Student: The target is a bacterial 3-oxoacyl-ACP reductase, with this sequence: MINFGSISGQRAEAGAAAYSATKGAVHAWTRSSAGAWGADNIRVNAILPAMHTPMSRTAGKHLNEEQLNERYWRNYHGIALGRDYGDPDKDLGPVMVFLASDASHFITGQLLPVDGGQTNVR

The starting design is a 93-residue minibinder: HDAEDEERPVLFIIVFMNDDEITFDFFVVFDDEDDEDVEFEFTELEPMTPKEVIKELLEVSKEFLKKFPPSSEDSPEFGDVMDALKEMIDELS

Predicted complex (target, then binder):
Amino acid sequence: MINFGSISGQRAEAGAAAYSATKGAVHAWTRSSAGAWGADNIRVNAILPAMHTPMSRTAGKHLNEEQLNERYWRNYHGIALGRDYGDPDKDLGPVMVFLASDASHFITGQLLPVDGGQTNVR
Amino acid sequence: HDAEDEERPVLFIIVFMNDDEITFDFFVVFDDEDDEDVEFEFTELEPMTPKEVIKELLEVSKEFLKKFPPSSEDSPEFGDVMDALKEMIDELS
Repeated sequence: MINFGSISGQRAEAGAAAYSATKGAVHAWTRSSAGAWGADNIRVNAILPAMHTPMSRTAGKHLNEEQLNERYWRNYHGIALGRDYGDPDKDLGPVMVFLASDASHFITGQLLPVDGGQTNVR
Repeated sequence: HDAEDEERPVLFIIVFMNDDEITFDFFVVFDDEDDEDVEFEFTELEPMTPKEVIKELLEVSKEFLKKFPPSSEDSPEFGDVMDALKEMIDELS
């Protein structure tokens, strides 16, 4: 019997390494692009959300109680604001509007976590 | 309001990590839009590999260099990053 935990452990390790490499590439690109276009007053920022997507909601429908509990402790437990992923319309959209507006005209080259205080991101 | 200021793009990169999957999306927003009417639509995103993300970053750079050539041609940090990303693609092949 192959339980979901052993497969999940393998994917989690690969996901963490892939996430770290990808985050590094995005960070370097964001910062250097902001530098290259700063004289043109073009801003470049990256956002690291902890938000539900249609995919994440669909995935949850296929999990039993043990898998849902594992998902909670892996993904949501570390999120201080509500112990759950955020809602993109309520928790992400207004941040993007702010970053697109003149209120943030001195903000560029930044990675901004929008994650409710998440502590277990890898 | 200066119409030229309202037509400047603002770029976003959004990185999701849900259930051990990583997806990326890029948004280009012009600041001449009404903030109350701005809506961000998140289509169902397919997971991307690090190589695919790096390729997408290079493609976005190419398109922006065409549309919005930097006023300063001396951007050594950006050039160094672009070279490093190209090398990472070769290593991930």

What does the site look like?

Tutor: The binder's first strand pairs with the backbone of target R43, N45 and I47. Its two helices lie against the target helix running from A18 to W37, while binder F12, F27 and F40 gather around target M96. Every structure and outcome here is computed, and none is measured.

Student: Call the best design so far the parent sequence, with every swap made on the binder. In trial 1, does R8A give the target a stronger partner?

Tutor: No, an equivalent one is predicted, so the parent stays. This loop arginine rests on target N41, and alanine only grazes that area, which suggests the long side chain adds little.

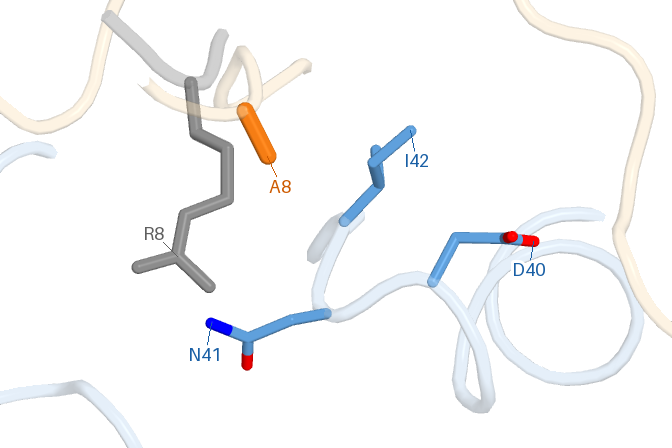
R8A beside target D40, N41 and I42, with the old side chain gray, the new one orange and target residues blue. Throughout, dashed lines are the polar contacts of just the one model drawn; the text counts only contacts that most of the models share.

Student: Where does trial 2, I54R with L57K, land relative to the parent sequence?

Tutor: Far below it in predicted binding. In the first helix, binder L57 lies against target A25, V26 and W29, and I54 brushes target A25. The variant cannot be placed reliably. Charges probably suit this nonpolar surface poorly, though neither swap can be blamed alone.

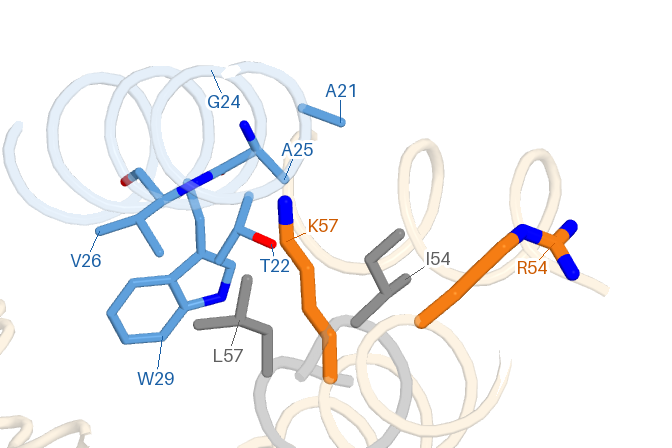
I54R and L57K laid onto the parent's pose, near target A25, V26 and W29.

Student: How would D31S with F42L, trial 3, change engagement with the target?

Tutor: Predicted engagement is about unchanged, so neither is kept. D31S removes a negative charge near target D102, while F42L keeps target P88 but loses L92. The effects may be small, or they may cancel.

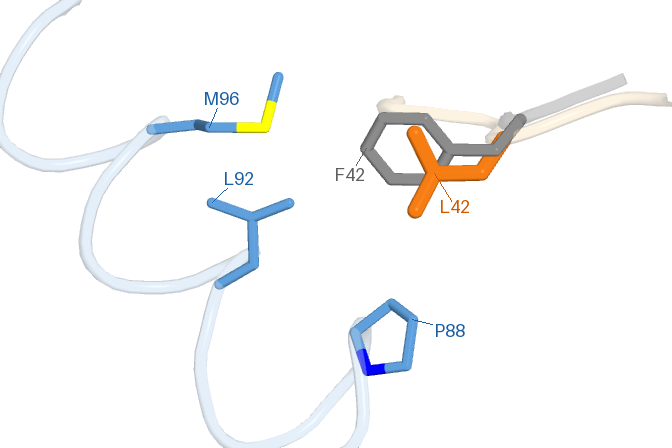
F42L with target P88, L92 and M96.

Student: Predict the outcome of trial 4, E44K, on complex formation.

Tutor: It is predicted to be unaffected, and the parent stays. Neither side chain holds a steady contact with the target, so reversing this loop charge probably has little to act on.

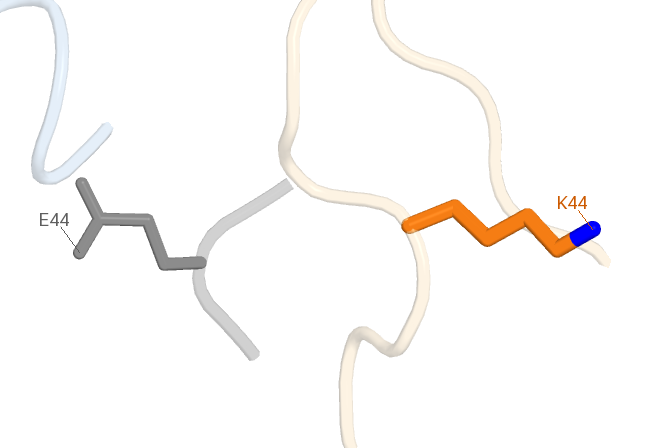
E44K with the old binder laid onto the new pose and no target residue close enough to draw.

Student: Suppose trial 5 swaps in E21A and E77A. Is that an upgrade for binding?

Tutor: No, the prediction is more of a wash, and neither carries forward. Binder E21 gives up a salt bridge to target R11, and position 77 now only skims target S32. Both contacts look dispensable, perhaps because water competes well for polar groups.

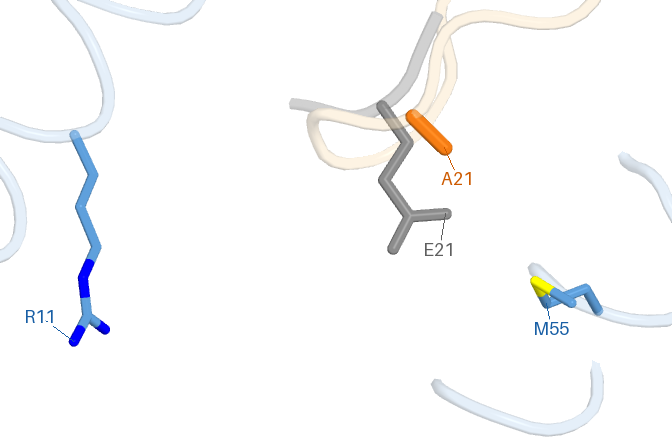
E21A with target R11 and M55.

Student: Is the interaction likely to be reinforced by I54S, S71A and F78Q in trial 6?

Tutor: No, it is predicted to be severely undermined. In the parent, binder F78 covers target S32, S33, A36 and W37, and S71 hydrogen-bonds to target D40. The swaps remove that ring, that hydroxyl and the nonpolar side chain at 54. With no dependable pose for the variant, the cause stays open.

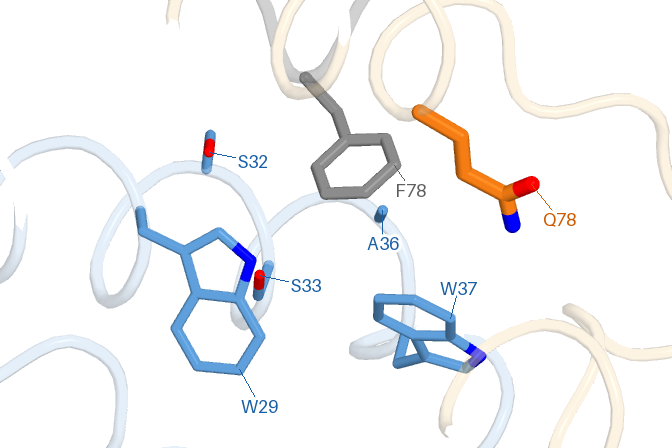
F78Q laid onto the parent's pose, near target S32, S33, A36 and W37.

Student: In trial 7, do F40R and F78Y make a stronger partner than the parent sequence?

Tutor: No, a weaker one is predicted. Binder position 40 loses target M96, and position 78 loses its hold on the target helix, despite new contacts elsewhere. Added polarity at two packing positions is a plausible cause, but their shares are unknown.

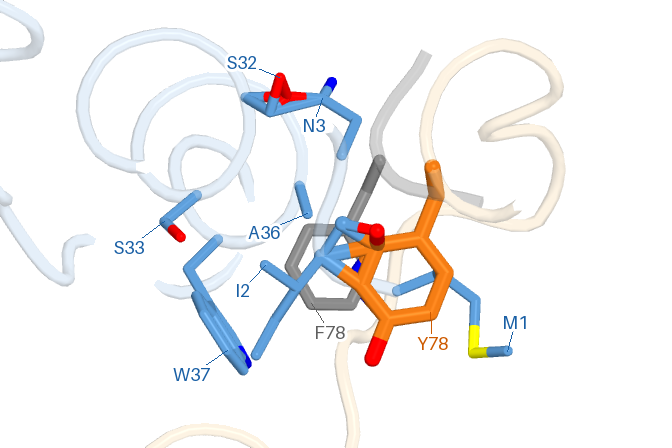
F78Y with target S32, S33, A36 and W37, along with M1, I2 and N3.

Student: Where does trial 8, R8Y with F40Y, land?

Tutor: Below the parent in predicted binding. Binder Y8 still meets target N41. Binder Y40 keeps target M96, touches V97 and hydrogen-bonds to the backbone of G93. These contacts don't explain the decline, and they show that an extra hydrogen bond guarantees nothing.

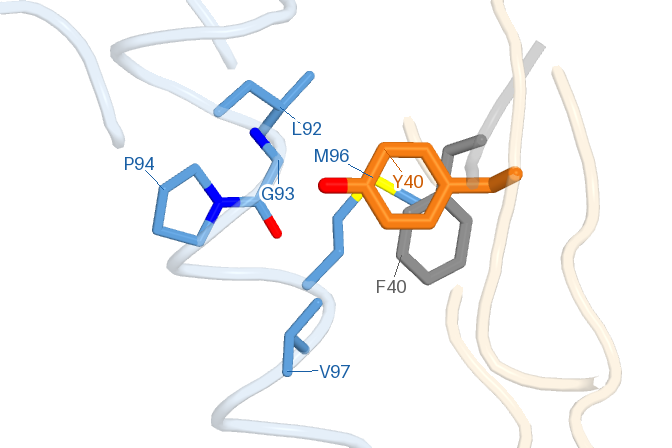
F40Y with target G93, M96 and V97.

Student: How would L11I with V15L, trial 9, change engagement?

Tutor: It strengthens predicted engagement, and this variant becomes the parent sequence. Both positions are on the first strand and keep their backbone pairing. Binder I11 retains target V44 but leaves W29, and L15 meets target V26 as valine does. Elsewhere, binder D19 gains a salt bridge to target R74. The strand may fit better, though neither swap is tested alone.

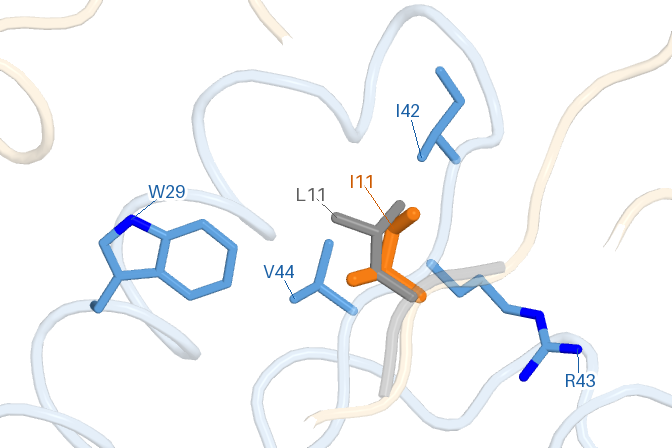
L11I with target W29, I42, R43 and V44.

Student: Predict the outcome of I13A, S71N and V81F, trial 10, on complex formation.

Tutor: It is predicted to be about unaffected, so the parent stays. On the first strand, binder A13 keeps its backbone bonds but loses target V26 and W29. Binder N71 keeps a side-chain bond to target D40 and loses the backbone one. In the second helix, F81 leaves target A28 and extends to S33, A36 and W37. The pose shifts, and gains may be masking losses.

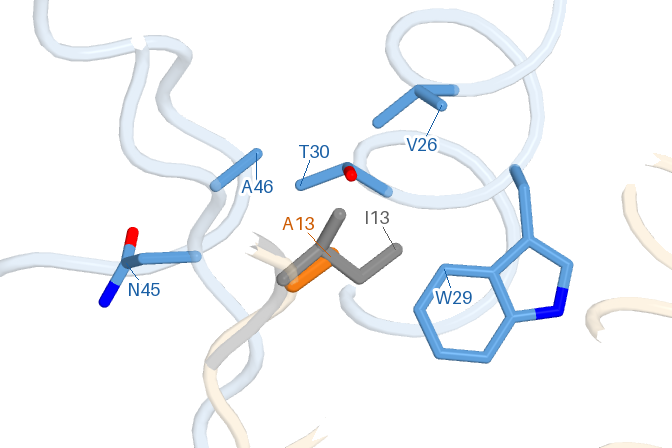
I13A with target V26, W29, N45 and A46.

Student: Suppose trial 11 swaps in V53S. Would that be an upgrade?

Tutor: No, a large predicted downgrade. Binder V53, in the first helix, sits against target T22, which serine hardly reaches. Contacts with target R74 and P88 also disappear. A small nonpolar contact seems to help seat the binder.

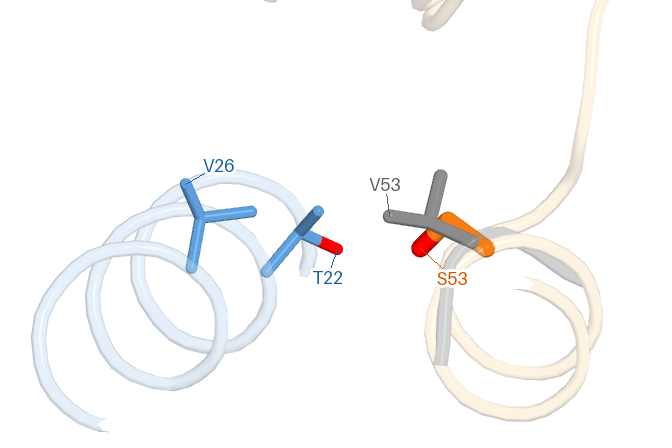
V53S with target T22 and V26.

Student: Is the interaction likely to be reinforced by I13A alone, in trial 12?

Tutor: Yes, it is predicted to be reinforced, and I13A joins the parent sequence. Alanine gives up target V26 and W29 but keeps A46 and the backbone bonds to N45 and I47. Binder F64 now reaches target W29, L15 leaves target V26, and D20 replaces D19 in the salt bridge to target R74. Less bulk may let the neighbours settle. It also suggests that S71N and V81F, taken together, offset this benefit in trial 10.

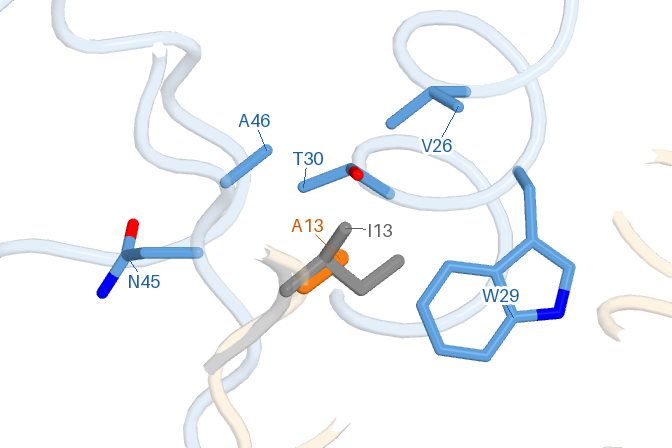
I13A with target V26, W29, T30, N45 and A46.

Student: In trial 13, do F40N, E44W and F68L give the target a stronger partner?

Tutor: No, a far weaker one is predicted. All three are in loops. Binder N40 loses target M96 and V97, while position 44 trades target M55, which it touches in this parent, for T53, P54 and P88. Binder L68 still touches target W37 but loses the backbone hydrogen bond to it, and nearby P70 and S71 lose contacts too. The new packing apparently cannot make up for these losses.

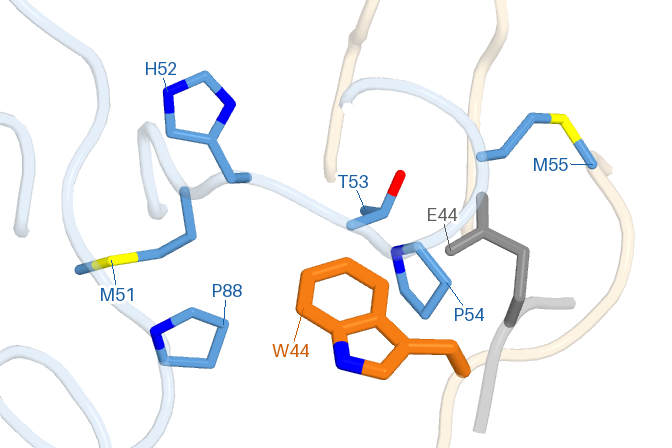
E44W with target T53, P54, M55 and P88.

Student: Where does trial 14, with D2H, I14V and D19E, land?

Tutor: Above the parent in predicted binding, so all three carry forward. Binder position 2 has no steady contact either way, and V14 keeps target P49 but loses M96. In the loop after the first strand, E19 keeps the salt bridge to target R71, rests against N75 instead of hydrogen-bonding to it, and adds hydrogen bonds to Y76 and, through the backbone, Y85. Glutamate's longer reach is a plausible explanation, but no variant isolates it.

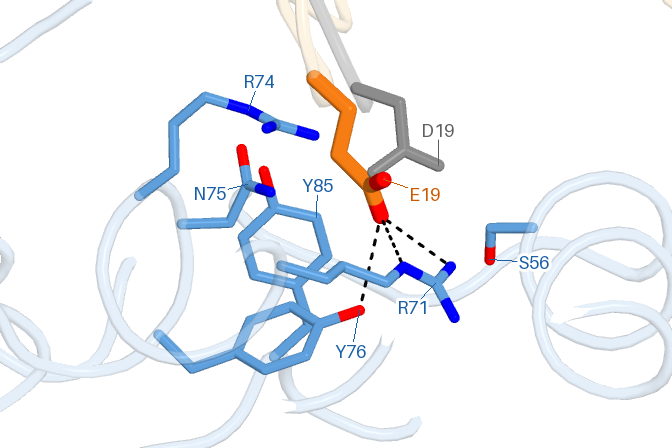
D19E with target R71, N75, Y76 and Y85.

Student: How would V53T, trial 15, change engagement?

Tutor: It weakens predicted engagement. Threonine has valine's branched shape and still meets target T22, but binder L15 loses that residue and E19 loses target Y85. Serine's larger drop on an earlier parent suggests that both shape and nonpolar character matter here.

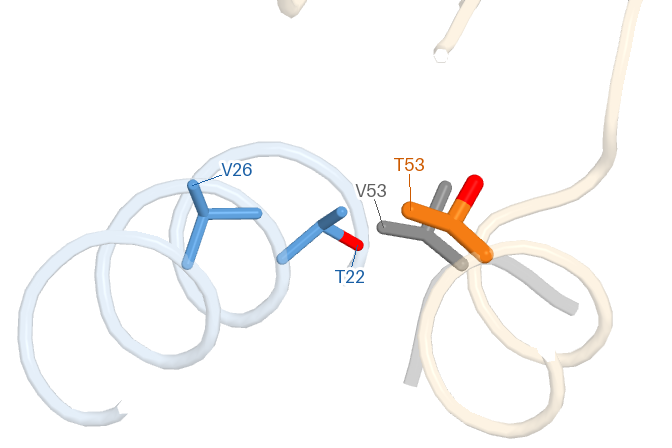
V53T with target T22 and V26.

Student: Predict the outcome of I22A with F26L, trial 16, on complex formation.

Tutor: It is predicted to be strongly disfavoured. On the second strand, binder A22 still touches target Y19 and L26 still touches target W29, but the pose shifts. The smaller side chains may fill the interface or support the binder's fold less well.

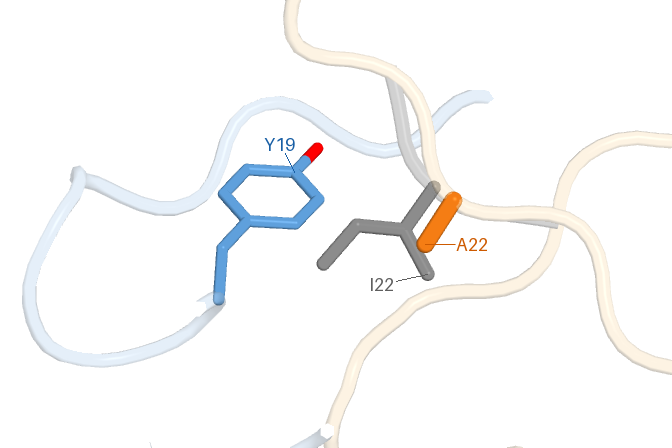
I22A with target Y19.

Student: Suppose trial 17 swaps in P9L and V53T. Is that an upgrade?

Tutor: No, a large predicted downgrade. Just before the first strand, binder L9 keeps target I42 and adds a backbone bond to R43, while T53 stays on target T22. Binder V10 and T43 lose their packing against target R43 and P54, respectively. Since V53T alone costs less, P9L seems to add harm in this pairing, perhaps by removing proline's rigidity.

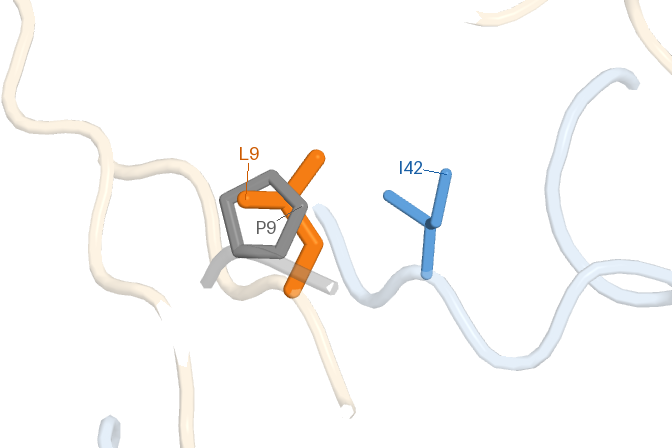
P9L with target I42.

Student: Which design comes out best overall?

Tutor: The one from trial 14, carrying D2H, L11I, I13A, I14V, V15L and D19E. It is predicted to bind far better than the start, with a confidently modelled interface. Its sequence is: HHAEDEERPVIFAVLFMNEDEITFDFFVVFDDEDDEDVEFEFTELEPMTPKEVIKELLEVSKEFLKKFPPSSEDSPEFGDVMDALKEMIDELS

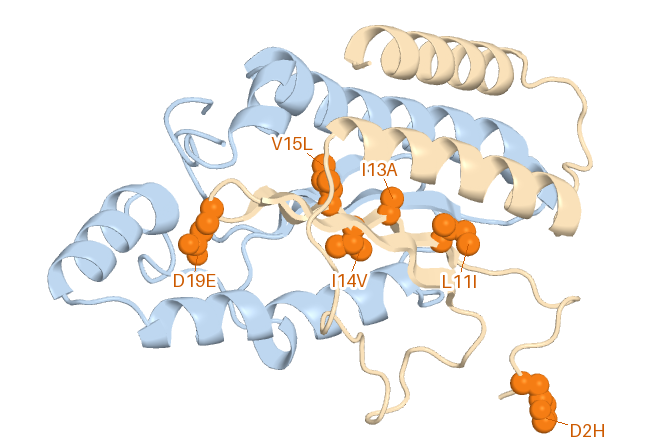
The final complex, with the target pale blue, the binder pale orange and side chains that differ from the start as orange spheres.

Student: What does this target want from a binder?

Tutor: The predictions favour a strand paired with target R43, N45 and I47, with nonpolar side chains of suitable size. Alanine is preferred to isoleucine at binder position 13, the only gain traced to a single swap. Binder I11 and L15 are favoured as a pair, and E19, reaching target R71, Y76 and Y85, as part of a group.

Around that strand, they favour keeping nonpolar packing: binder V53 on target T22, L57 on target A25, V26 and W29, F78 on target A36 and W37, and F40 on target M96. They also favour retaining binder P9, the bulk of I22 and F26, and the loop from F68 to S71 against target W37 and D40. Apart from V53, that evidence comes from combined swaps.

The charges at binder positions 8, 21, 31, 44 and 77 appear to matter little. The predictions argue against putting polar or charged groups on the nonpolar patches, shrinking the second strand's two side chains together, and trusting a swap merely because it adds a contact.